Target, a bacterial response regulator (possibly a single domain of it): MAHLLIADDDADLLDTLSEALIFYGHTVTRAKNGFEALDIFRTRQPALAIIDVEMPGMTGLELTRTLKQENPDFPVILITGFSHLYRPEEIFQLDIEAFLRKPLNLKELAEIVEQVLARRR

Starting design, a 64-residue minibinder: SWDYFIEMYNLFKKVKREAPEKLEEALNSPEAFKEAFEEEKGEPLDLSEEEMEELYEIFKRIFQ

The site combined helical target residues, including P88, E89 and F92, with a loop and strand running from D95 to R101. The binder's first helix laid F5, I6 and Y9 against its nonpolar side chains, while Y9, N10 and K13 hydrogen-bonded to the target backbone. I58 and I62 reached in from the fourth helix. All structures and binding effects here were predicted by computation, not measured.

## Mutant 1: positions 9, 17 and 18

With Y9→H, R17→K and E18→R, the mutant should bind less tightly than the incumbent, which was still the starting design. Y9 had lain against target F92 and I96, R17 had formed a salt bridge with E97, and E18 had hydrogen-bonded to Q115. The mutant could not be placed reliably, so its contacts were unknown. Histidine may have offered too little nonpolar surface, but no substitution was isolated.

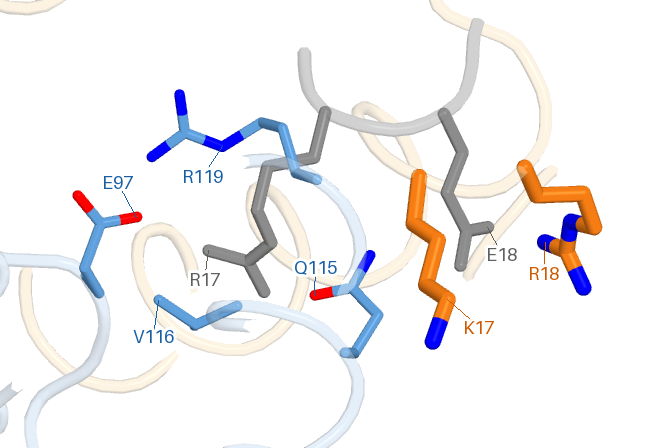
R17→K and E18→R overlaid on the earlier pose near target E97, Q115, V116 and R119, with old side chains gray, new ones orange and target residues blue. These views use one predicted model apiece and draw its polar contacts as dashes; the description keeps to bonds found in a majority of the models.

## Mutant 2: position 12

Versus the incumbent, F12→Y was predicted to be about as good a binder, and was not kept. The tyrosine reached target F92, which the phenylalanine had not steadily touched. Elsewhere, binder F5 and Y9 gained target I91 while contacts with E97 and A98 were lost, so the changes may have cancelled.

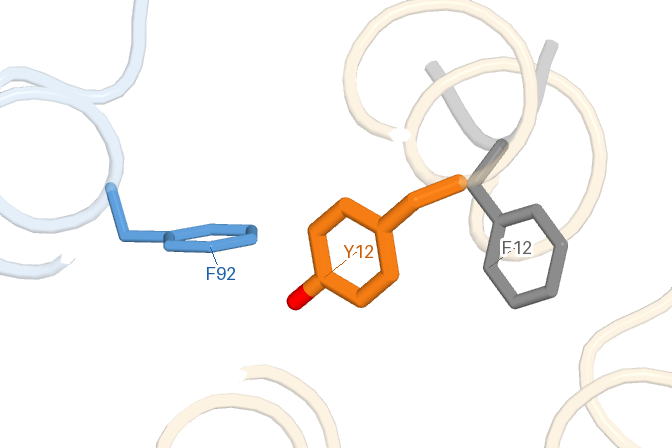
F12→Y beside target F92.

## Mutant 3: positions 2 and 12

Pairing W2→Q with F12→Y improved predicted affinity, and both were kept. W2 had hydrogen-bonded to target S83 and rested against H84, P88 and F99, whereas glutamine only grazed that area. The pose shifted, with Y12 meeting target F92, Y9 reaching I91 and R61 pairing with E89. Since F12→Y alone had been neutral, the gain apparently needed W2→Q, perhaps because losing the bulky ring let the helices settle differently.

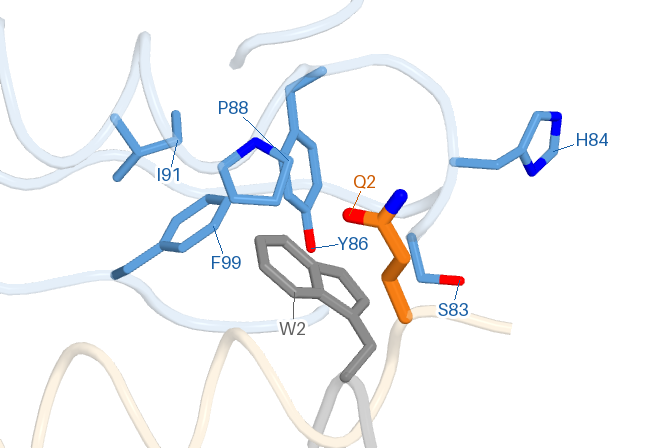
W2→Q near target S83, H84, Y86, P88 and F99.

## Mutant 4: positions 6, 58 and 62

The mutant carrying I6→V, I58→V and I62→V should bind more tightly, and it became the incumbent. Each side chain lost a carbon but stayed nonpolar. V6 kept target F99 and exchanged R101 for L100. V58 still met P88, E89 and F92, and V62 the last two of these. Smaller residues may have fitted more comfortably, although the contacts changed too little to show it.

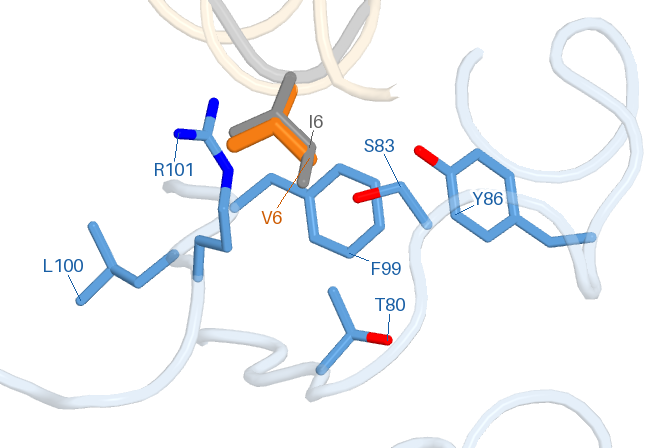
I6→V near target F99, L100 and R101.

## Mutant 5: positions 5 and 12

Against the incumbent, F5→L with Y12→K was predicted to be a far weaker binder. Leucine retained the phenylalanine's partners, target Y86, P88, I91, F92 and F99. Lysine still touched F92, but put a flexible, charged side chain where a ring had been, plausibly a poor exchange. Binder K16 also lost its salt bridge to target D95.

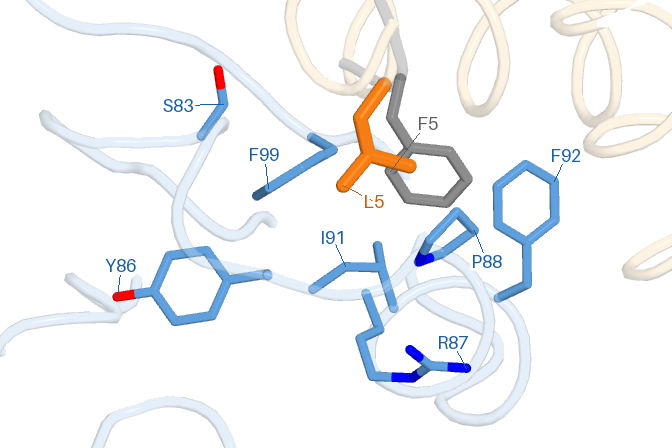
F5→L among target Y86, P88, I91, F92 and F99.

## Mutant 6: position 8

M8→Q left predicted affinity about as it was, and the incumbent stayed. Neither methionine nor glutamine touched the target consistently, which probably explained why a more polar side chain mattered so little.

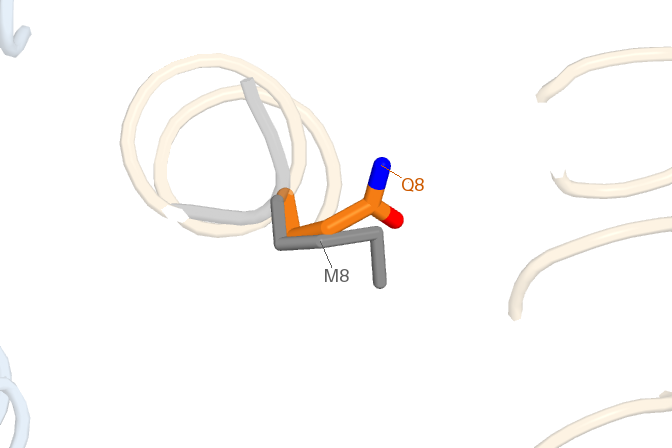
M8→Q, with no target residue close enough to be drawn.

## Mutant 7: position 61

The R61→S mutant should bind more tightly, and it replaced the incumbent. Arginine had formed a salt bridge with target E89, which serine hardly reached, and binder D3 lost its bridge to target R101 as well. The contacts did not explain the gain. In general, exposed salt bridges can be worth little, because they cost both hydration and side-chain freedom.

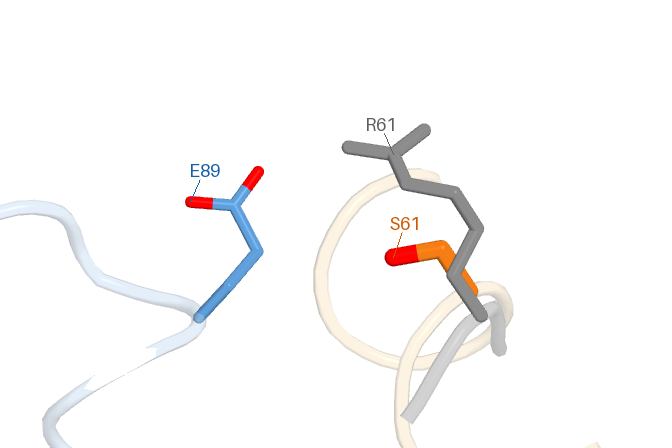
R61→S beside target E89.

## Mutant 8: positions 13, 32 and 59

Compared with the incumbent, K13→R, A32→E and F59→L probably made a much weaker binder, by prediction. Arginine kept the lysine's bonds to target D95 and the I96 backbone, and added a salt bridge to E97. Position 32 stayed off the interface. L59 reached target F92 as binder F63 lost it. A disturbance of the binder's own packing was possible, but the contacts gave no clear cause.

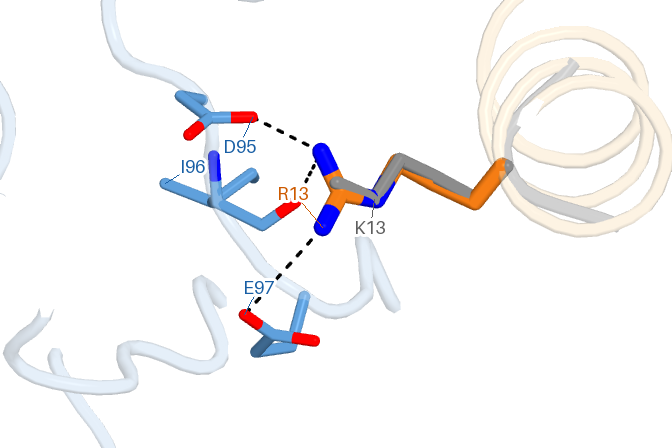
K13→R beside target D95, I96 and E97.

## Mutant 9: positions 2 and 5

Q2→Y with F5→W sharply weakened predicted affinity, leaving no trustworthy model of the complex. Q2 had only brushed the target, while F5 had sat among target Y86, P88, I91, F92 and F99. Tryptophan may have overfilled that space, and tyrosine restored bulk at a position where removing it had apparently helped.

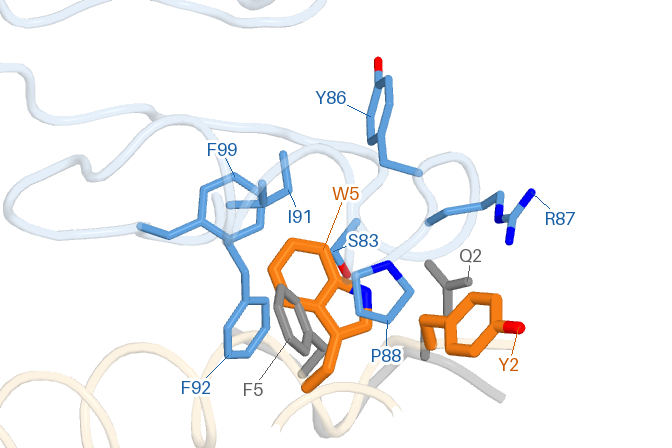
F5→W and Q2→Y near target S83, Y86, P88, F92 and F99.

## Mutant 10: positions 2, 5 and 6

With Q2→E, F5→M and V6→A, the mutant should bind far less tightly than the incumbent. E2, like Q2, made only glancing contact. Methionine lost target Y86 and F99, and alanine kept F99 but lost L100 and R101. Thinner nonpolar coverage of the target's strand was a plausible cause.

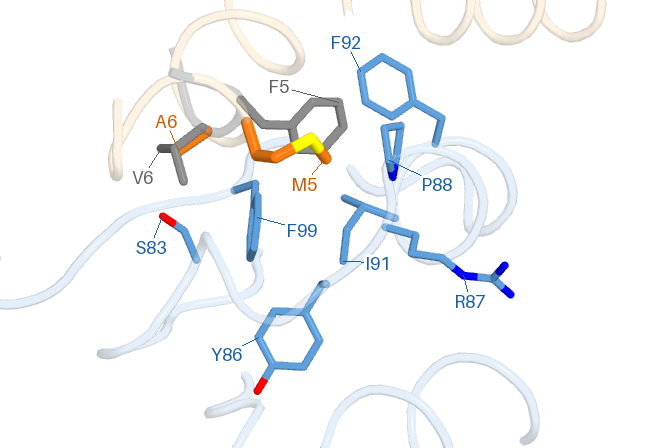
F5→M and V6→A near target Y86, P88, I91, F92 and F99.

## Mutant 11: positions 5, 17 and 63

Versus the incumbent, F5→M, R17→M and F63→L gave a far weaker predicted binder. M17 kept contact with target R119 while removing the arginine's like charge. However, M5 again missed Y86 and F99, and L63 lost the contact F63 had made with F92. The nonpolar losses may have outweighed any electrostatic relief.

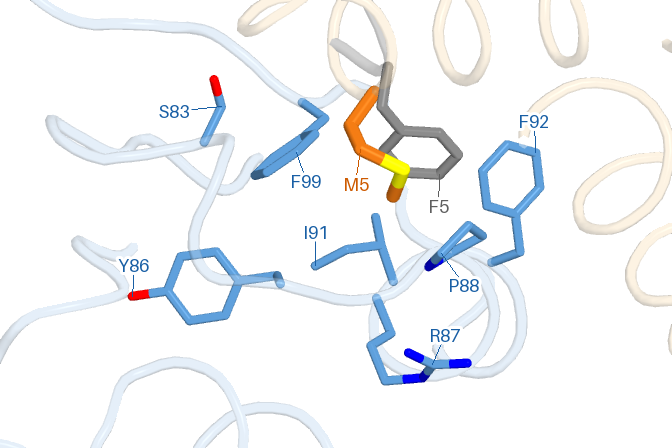
F5→M near target R87, P88, I91, F92 and F99.

## Mutant 12: position 12

Y12→F greatly reduced predicted affinity. Either ring touched target F92, but without the hydroxyl, binder K16 lost its salt bridge to D95 and K13 no longer lay against E97. Tyrosine may have helped seat this stretch of helix. The same exchange had been neutral in the starting design, so its value evidently depended on the surrounding sequence.

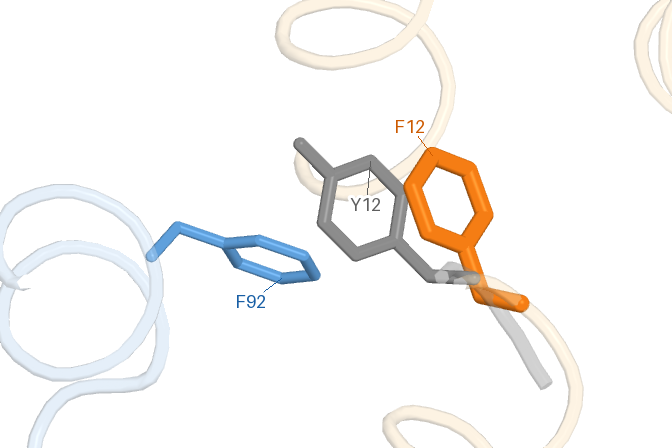
Y12→F beside target F92.

## Mutant 13: positions 4, 5 and 33

The mutant with Y4→W, F5→L and F33→L should bind more tightly, and all three were carried forward. Tryptophan reached target P88, which Y4 had not steadily touched, and proline rings pack well against aromatic faces. L5 gave up Y86 but held P88, I91, F92 and F99. Position 33 remained off the interface. Leucine was thus acceptable here, casting more suspicion on Y12→K in mutant 5.

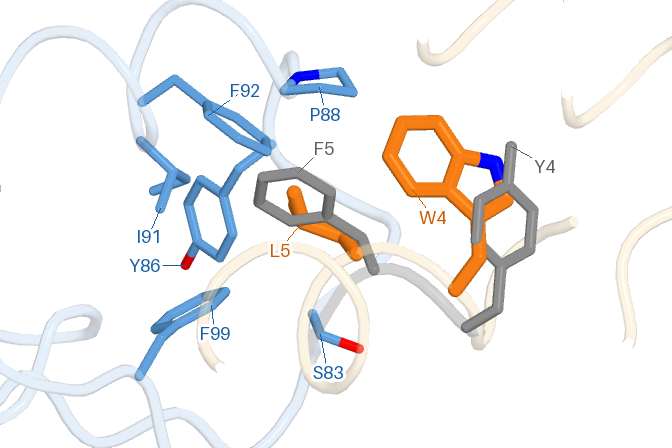
F5→L and Y4→W near target P88, I91, F92 and F99.

## Mutant 14: positions 3, 17 and 58

Against the incumbent, D3→S, R17→W and V58→A made the stronger predicted binder, and all were kept. Position 3 lost a backbone hydrogen bond to target R101. Tryptophan replaced a positive charge beside target R119 with a ring, a good partner for arginine. A58 retained P88, E89 and F92, while binder L55 gained F92 and S61 gained Q93. Charge relief or a closer fit of the fourth helix could have contributed.

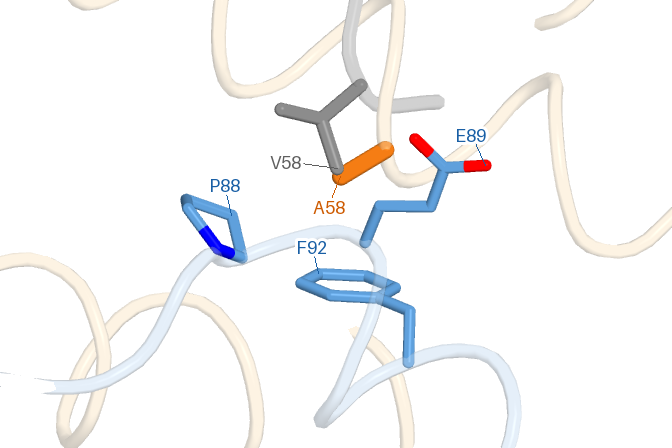
V58→A beside target P88, E89 and F92.

## Mutant 15: positions 1, 17 and 58

S1→D, W17→R and A58→I together cut predicted affinity severely. Position 1 had no steady contact in either form. Arginine brought like charge back beside target R119. Isoleucine touched the same residues as alanine, but binder W4, L55 and S61 lost their target contacts, as though the larger side chain propped the proteins apart. This mirrored mutant 14 without separating the two effects.

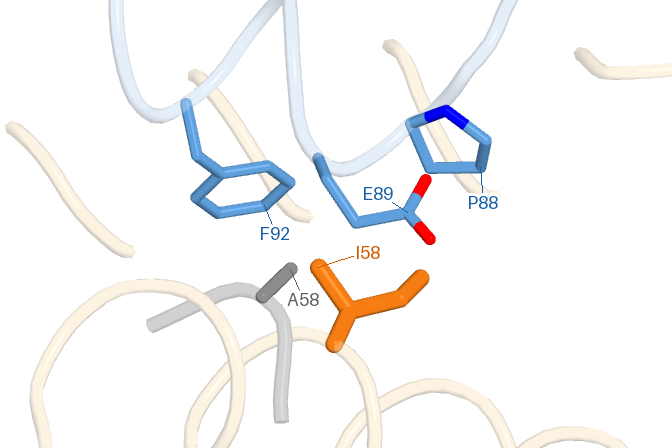
A58→I beside target P88, E89 and F92.

## Mutant 16: positions 5, 10 and 55

The combination of L5→F, N10→D and L55→I should bind far less tightly, and it yielded no dependable pose. L5 and L55 had both touched target F92, and N10 had hydrogen-bonded to the F99 backbone. Phenylalanine had served at position 5 earlier, making aspartate a suspect: unlike asparagine, its side chain cannot donate a hydrogen bond.

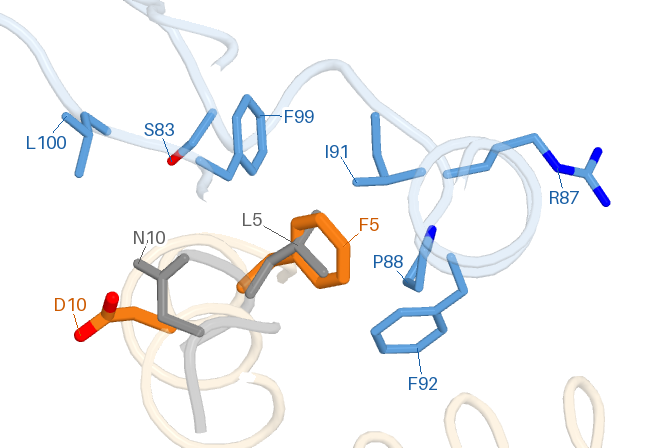
L5→F and N10→D near target P88, I91, F92, F99 and L100.

## Mutant 17: positions 9 and 10

Versus the incumbent, Y9→Q with N10→F was predicted to be a much weaker binder, and its placement was uncertain. Y9 had contacted target I91, F92, I96 and F99 and hydrogen-bonded to the I96 backbone, while N10 had bonded to that of F99. Glutamine lacks the broad ring and phenylalanine the polar amide, so both anchors may have been compromised.

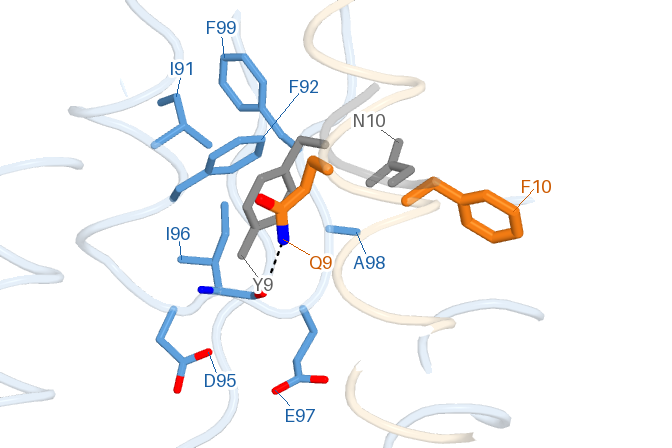
Y9→Q and N10→F near target I91, F92, I96, A98 and F99.

## Mutant 18: position 59

F59→V left predicted affinity essentially unchanged and was not adopted. Valine rested against target F92, which phenylalanine had only skimmed, but this peripheral contact apparently added little.

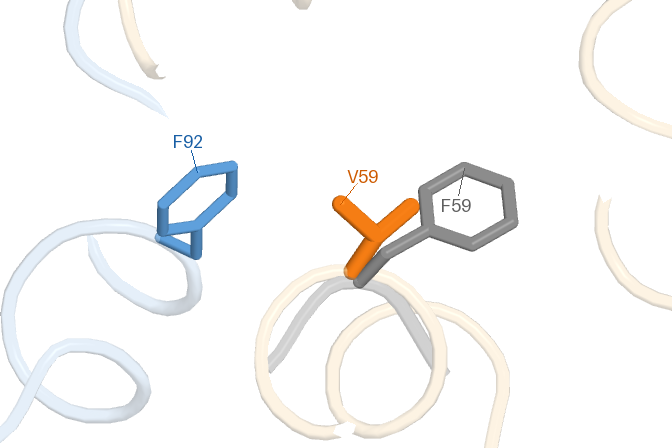
F59→V beside target F92.

## What the target wanted

The best design was mutant 14: SQSWLVEMYNLYKKVKWEAPEKLEEALNSPEALKEAFEEEKGEPLDLSEEEMEELYEAFKSVFQ

It was predicted to bind far more tightly than the starting design, through a confidently modelled interface.

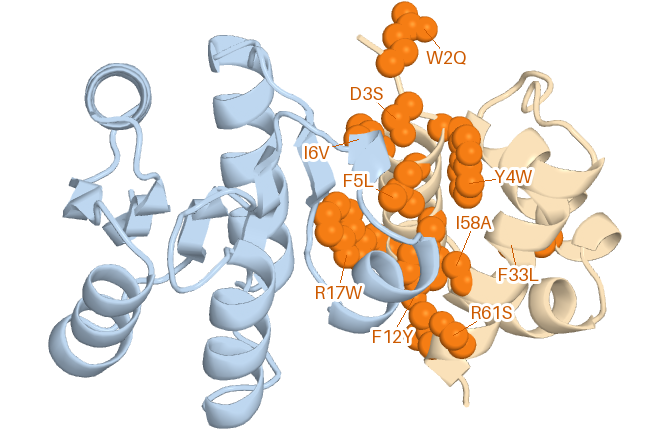
The final complex, with the target pale blue, the binder pale orange and side chains that differ from the start as orange spheres.

The predictions favored covering target P88, I91, F92, I96 and F99 with the binder's first helix, using tryptophan at 4, leucine at 5, valine at 6, and tyrosine at 9 and 12. They favored keeping the hydrogen bonds from Y9 and N10 to the target backbone, and lysines at 13 and 16 facing the acidic D95 and E97 patch. Tryptophan at 17 suited target R119. On the fourth helix, they favored L55 against target F92, with modest side chains at 58, 61 and 62.

The predictions argued against bulk at binder positions 2 and 58, methionine or tryptophan at 5, replacing Y9, N10 or Y12, and positive charge beside target R119. Most of these preferences were inferred from combined substitutions. Only serine at 61 and tyrosine at 12 showed an advantage in single substitutions, and the serine cautioned against valuing a salt bridge for its own sake.